Biochemist: A lone lysine stands out on the strands of this site, in a DUF6916 domain-containing protein from Gammaproteobacteria. The binder is a nanobody, numbered sequentially along its chain.

Target: MDSYNFRNLTSIIGEKITVTDKQGNQVQLTLSSVTKNKIDGEQWEAFTASYIGSDGFHIPQGTYSFKHELFGEKQLFLVPNSQTSYETVVTRERANLAEA

Starting nanobody: QVQLQESGGGLVQAGGSLRLSCAVSGSVSIIYSTGWYRQAPGKQREFVASILDGGNTFYRDSVKGRFTISRDNAKNTVYLQMNSLKPEDTAVYYCNADIAPLGGTGKAEDYWGQGTQVTVSS

A model of the two together, with the target as the first chain:
């Protein structure tokens, strides 16, 4: 079960997430909201997490390591929406219980 | 050296109010965020409230409407106004901040204060 999920993220809104690039540079983003996407349902887990940063830095689009005590470490594609706002989108097919 | 100093804790009756302060001292380039966490005996540290350098505020659901976080940028000080206090608010309150030190790389570093005790009696 992937711990970077809608329920877990909703429980940590307002908390800081450490975001690390390939060179080891780190910034903190604040999780500001989590919203289920239209495709979310029985076959798909789908949600968007929104993050707020700071005027002191800007993160270009790309894949980064996201860390928090609740979900551990996850590689996620980050899209900037503004100088200080970002989002990640998760869309994944729900596991078939017979294969688990 | 960047340091965080909490003040304003104490003993208060249920329904009462306290105001916590967190002052940032030292050579600071940017304070990205400042916030409060709390830890009661035998429990994990939990998020309470935060304020970002852009002004956005966030609160734990159980404190919304009772606690207000604010910032005085001239003093590099963040306040937590705690109203309608309940016994379950009893904890050590820690100030936490993401700060880029002056003369550094611009990289945010995580800083914690030593904590201030808040005790709410019934």
């Amino acid at each position: 079960m992937d711990s970077y999920n809608f329920r877990n993220l909703t429980s940590i809104i307002g908390e800081k997430i450490t975001v690390t690039d390939k060179q080891g540079n780190q910034v903190q983003l604040t999780l500001s909201s989590v919203t289920k996407n239209k495709i979310d349902g029985e076959q798909w887990e789908a949600f968007t997490a929104s993050y707020i940063g700071s005027d002191g830095f800007h993160i270009p689009q790309g894949t980064y390591s996201f860390k928090h005590e609740l979900f551990g470490e996850k590689q996620l594609f980050l899209v900037p929406n503004s100088q200080t706002s970002y989002e990640t989108v998760v869309t994944r097919e729900r596991a078939n219980l017979a294969e688990a | 050296q960047v340091q965080l100093q909490e003040s304003g804790g104490g003993l208060v009756q249920a329904g009462g109010s306290l105001r916590l302060s967190c002052a940032v001292s030292g050579s600071v380039s940017i304070i990205y965020s400042t916030g409060w966490y709390r830890q009661a005996p035998g429990k994990q540290r939990e998020f309470v409230a935060s304020i970002l350098d852009g002004g956005n505020t966030f609160y734990r659901d159980s404190v919304k409407g009772r606690f207000t976080i604010s910032r005085d940028n001239a003093k590099n000080t963040v306040y937590l106004q705690m109203n309608s206090l309940k016994p379950e608010d009893t904890a050590v309150y820690y100030c936490n901040a993401d700060i880029a030190p002056l003369g550094g790389t611009g990289k945010a570093e995580d800083y914690w204060g030593q904590g201030t005790q808040v005790t709410v009696s019934s």

What kind of evidence do we have?

Structural biologist: Every structure, and every gain, loss or tie, is a computational estimate rather than a measurement.

Biochemist: The first trial is L52→P, in the binder's CDR2. The leucine rests against target T30 and I52.

Structural biologist: It ranks worse, and no reliable pose emerges. Proline probably shortens the hydrophobic reach and constrains the backbone awkwardly.

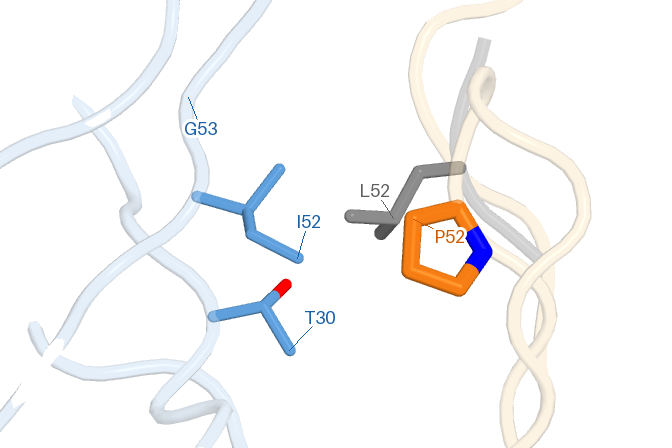
L52→P near target T30, I52 and G53, with the old side chain gray, the new one orange and target residues blue. The close-ups each come from a single predicted structure, whose polar contacts are dashed; only those that persist from model to model count as bonds in the text.

Biochemist: What about F58→I, also in CDR2? The ring lies over target G14, T30 and S32.

Structural biologist: Computed binding goes down, and the placement becomes uncertain. A flat ring may cover those small residues better than a branched chain.

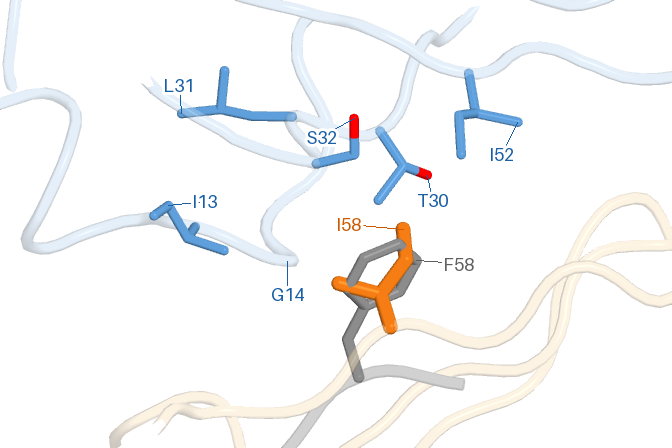
F58→I beside target G14, T30 and S32.

Biochemist: In CDR3, K107 leans on target Q26. What does K107→R do?

Structural biologist: Predicted binding is essentially unchanged, so the parent sequence stays. Arginine hydrogen-bonds to target N25, apparently an even trade.

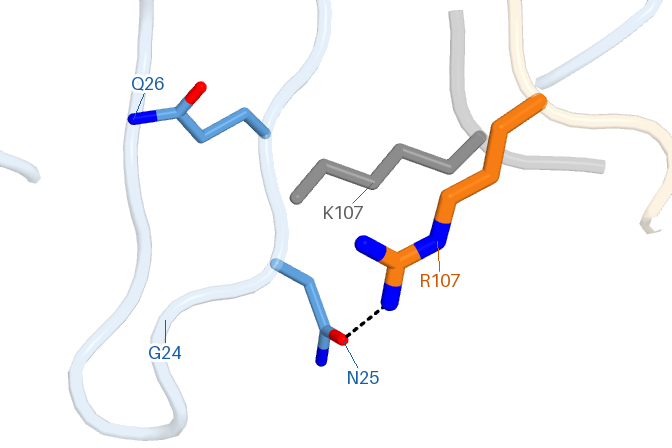
K107→R near target G24, N25 and Q26.

Biochemist: D98 in CDR3 touches target Q28 and forms a salt bridge with the target's lysine, K16. And D98→H?

Structural biologist: The variant is predicted to bind more weakly, with no dependable pose. Histidine lacks the negative charge that likely holds K16.

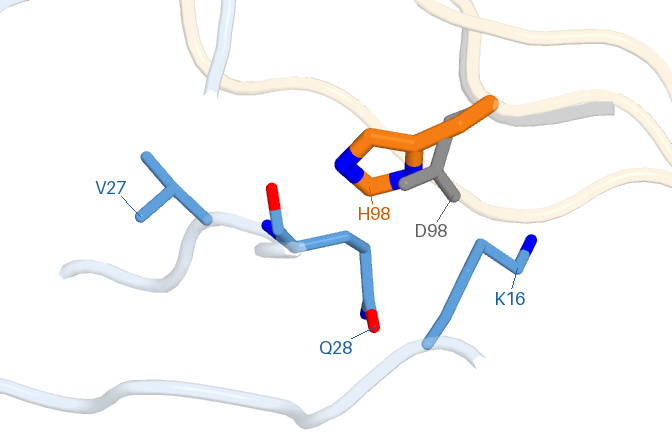
D98→H laid onto the parent's pose, near target K16, V27 and Q28.

Biochemist: How does D53→S fare? This CDR2 aspartate hydrogen-bonds to target S54.

Structural biologist: It ranks worse, and its docking is unclear. Serine can hydrogen-bond too, but may be too short or too poor an acceptor.

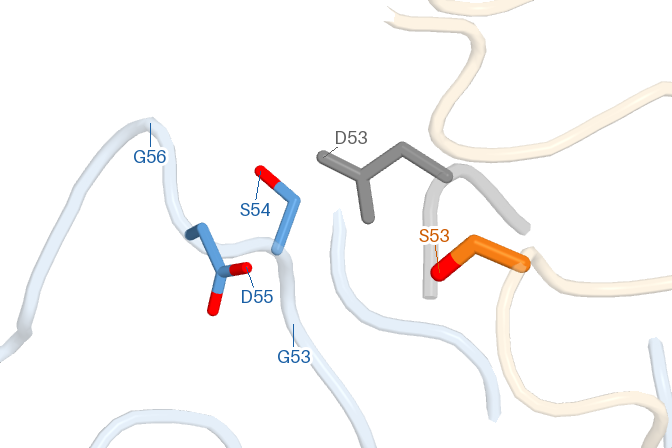
D53→S beside the target loop from G53 to G56.

Biochemist: Take K107→F, replacing the lysine against target Q26.

Structural biologist: Computed binding goes up, and this becomes the parent sequence. The ring spreads over target N25, Q26 and V27. That broader coverage may outweigh the loss of binder S50's hydrogen bond to the target G14 backbone.

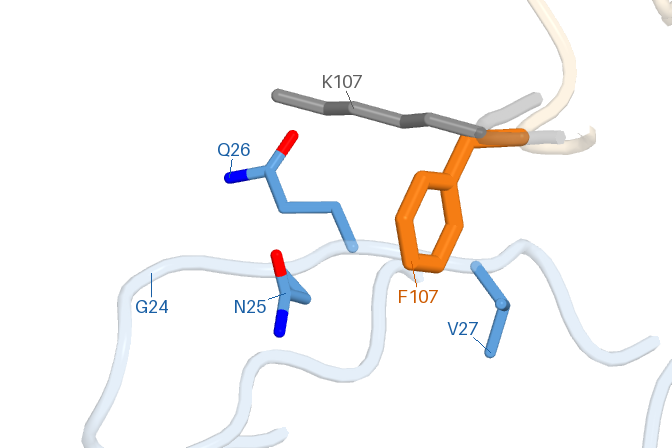
K107→F beside target N25, Q26 and V27.

Biochemist: With F107 in place, what does L52→V do to the packing on target T30 and I52?

Structural biologist: Predicted binding is reduced. Valine keeps T30 but seems too short to reach I52.

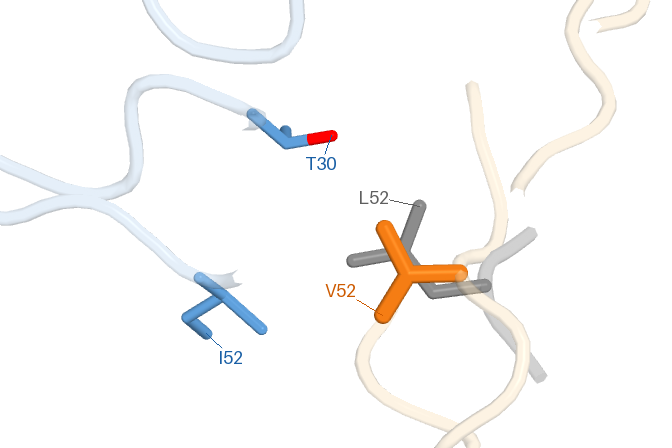
L52→V near target T30 and I52.

Biochemist: And L52→M, against the same pair?

Structural biologist: This ranks worse than the parent sequence. Methionine also keeps only target T30, despite its length, so leucine's branched shape probably matters.

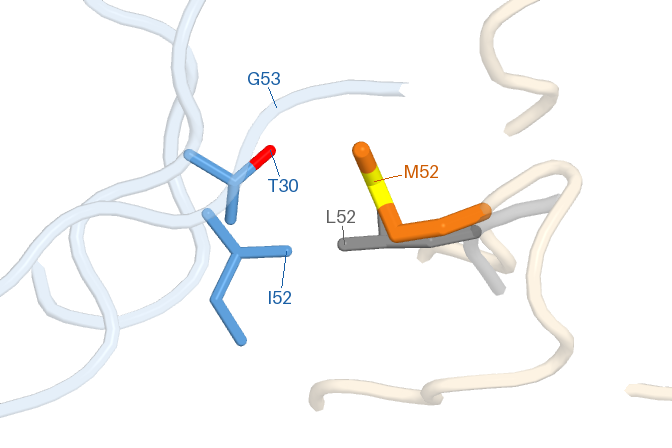
L52→M near target T30, I52 and G53.

Biochemist: N96, in CDR3, hydrogen-bonds to target K16. What happens with N96→T?

Structural biologist: Computed binding goes down. Threonine hardly grazes K16, presumably lacking the amide's reach. Binder S50 regains its bond to target G14, but that does not compensate.

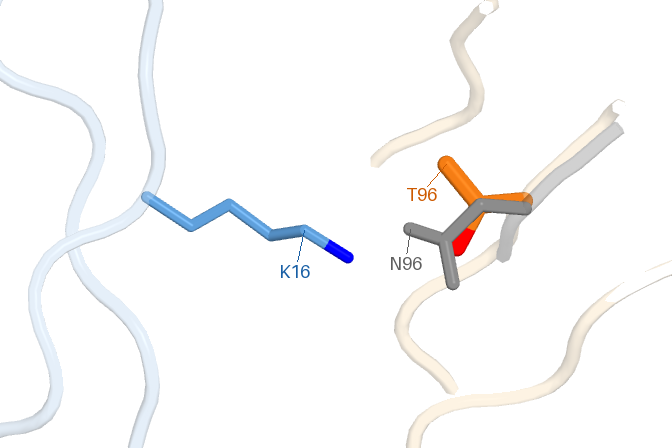
N96→T beside target K16.

Biochemist: D110, also in CDR3, makes another salt bridge with target K16. What about D110→S?

Structural biologist: It is predicted to bind more weakly. The short, neutral serine makes only marginal contact, which suggests that D98 alone does not satisfy the lysine.

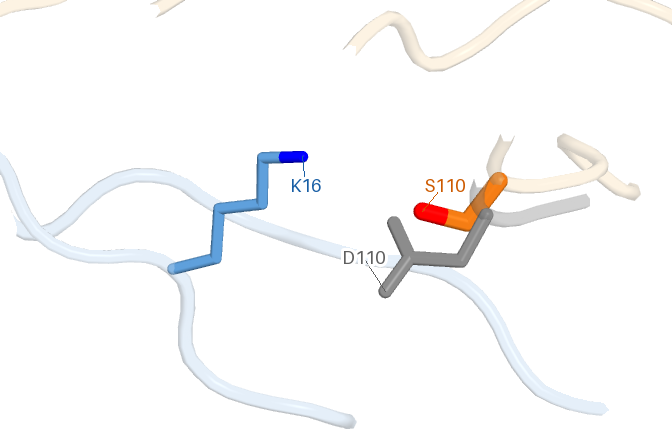
D110→S beside target K16.

Biochemist: In CDR1, Y32 nestles against target S54, G56 and F57. How does Y32→L compare?

Structural biologist: Predicted binding is reduced. Leucine retains only S54, while binder D53 and D98 lose their packing against target S54 and Q28, respectively. The larger ring may both span the loop and steady nearby contacts.

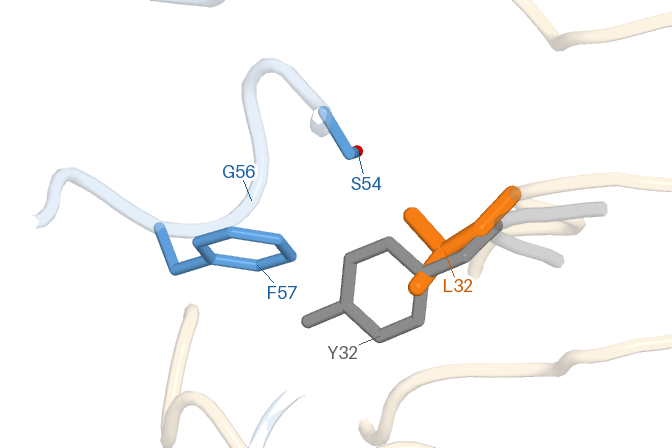
Y32→L near target S54, G56 and F57.

Biochemist: Consider F58→W, changing the ring over target G14, T30 and S32.

Structural biologist: It ranks far worse, without a trustworthy pose. Tryptophan is probably too bulky. Together with the isoleucine result, this suggests a close fit for phenylalanine.

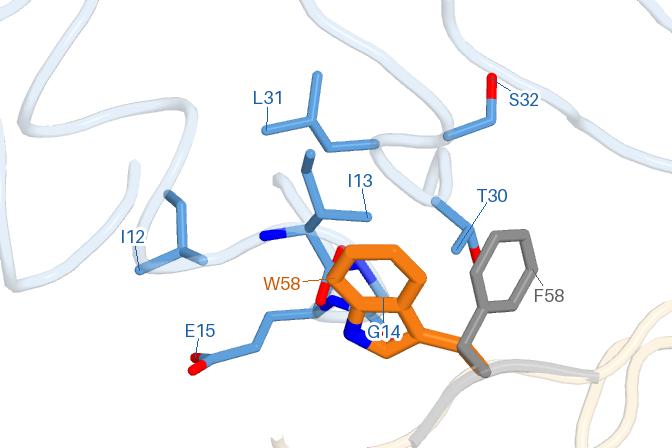
F58→W laid onto the parent's pose, near target G14, T30 and S32.

Biochemist: What does N96→R make of the hydrogen bond to target K16?

Structural biologist: Computed binding goes down sharply, and the arrangement is unresolved. Arginine likely swaps an acceptor for a bulky positive group that repels the lysine.

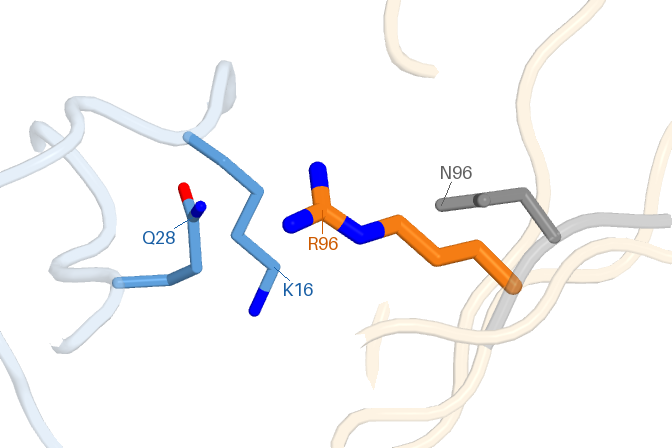
N96→R near target K16 and Q28.

Biochemist: And D53→R? The aspartate both touches and hydrogen-bonds to target S54.

Structural biologist: The variant is predicted to bind much more weakly and has no convincing placement. Arginine's side chain cannot accept that bond and may crowd the loop. Target D55 is nearby, but evidently offers no rescue.

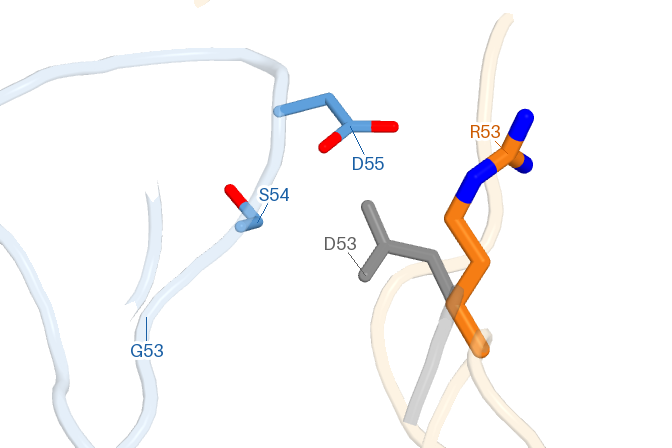
D53→R beside target G53, S54 and D55.

Biochemist: I30 in CDR1 only brushes target S54 and G56. What about I30→P?

Structural biologist: Predicted binding is improved, making this the parent sequence. Proline has no persistent target contact, but binder A108 gains a backbone-to-backbone hydrogen bond with target Q26. Proline may settle CDR1 in a shape that helps CDR3 dock, though its own contacts do not explain the gain.

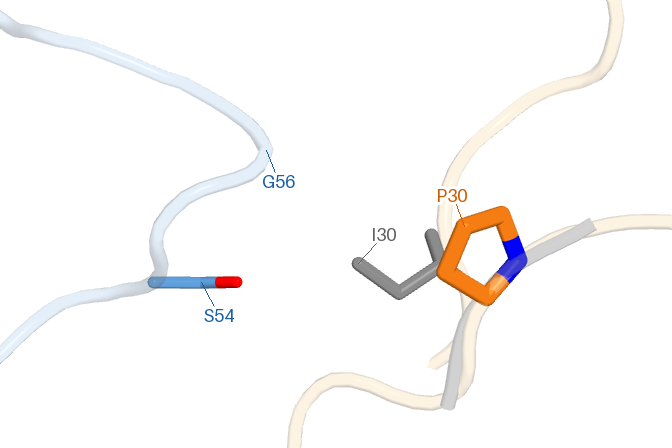
I30→P near target S54 and G56.

Biochemist: F107 now lies along target G24, N25 and Q26. What does F107→K do alongside P30?

Structural biologist: It ranks better and is kept. Lysine rests on Q26 alone. Binder Y32 leaves target G56 and F57, packs against Q28 and hydrogen-bonds to T30's backbone and side chain, while binder D53 loses its packing on target S54. The interface seems to reseat. Since phenylalanine ranks better alongside I30, the preference at 107 apparently depends on CDR1.

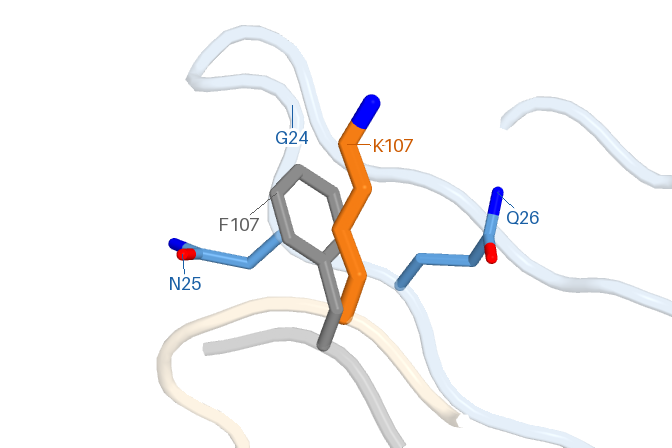
F107→K near target G24, N25 and Q26.

Biochemist: Which design is best overall?

Structural biologist: That one, which ranks far better than the start and has a confidently predicted interface. With lysine restored at 107, its only net replacement is I30→P.

Final nanobody: QVQLQESGGGLVQAGGSLRLSCAVSGSVSPIYSTGWYRQAPGKQREFVASILDGGNTFYRDSVKGRFTISRDNAKNTVYLQMNSLKPEDTAVYYCNADIAPLGGTGKAEDYWGQGTQVTVSS

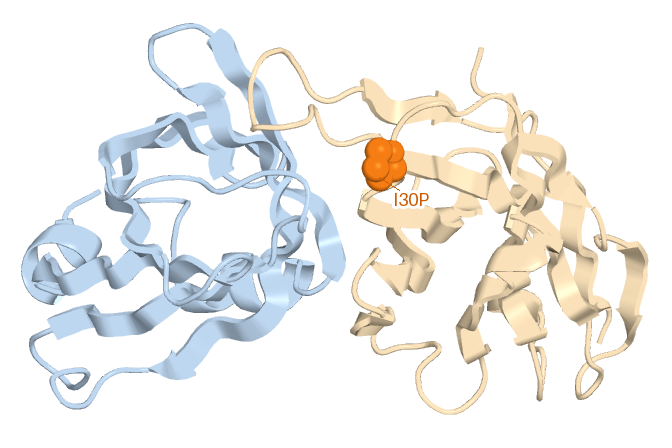
The final complex, with the target pale blue, the binder pale orange and the changed side chain, P30, as orange spheres.

Biochemist: So what does this target want from a binder?

Structural biologist: The predictions favor acids and a hydrogen-bond acceptor around target K16: binder D98, D110 and N96, although D110's salt bridge is not seen in the final model. On the strands, they favor leucine at binder 52 to span target T30 and I52, and phenylalanine at 58 over target G14, T30 and S32. Binder D53 supplies an acceptor for target S54, and Y32 offers both a ring and hydrogen bonding.

Proline is favored at binder 30, with lysine at 107 once that proline is present. In the final model, binder G106 and A108 also form backbone bonds with target Q26, and framework F47 covers target G14 and E15, though no replacement tests these.

The predictions argue against removing the acids near target K16, putting arginine at binder 96 or 53, shortening the polar side chains there, or changing the size and shape of the packing residues at 32, 52 and 58.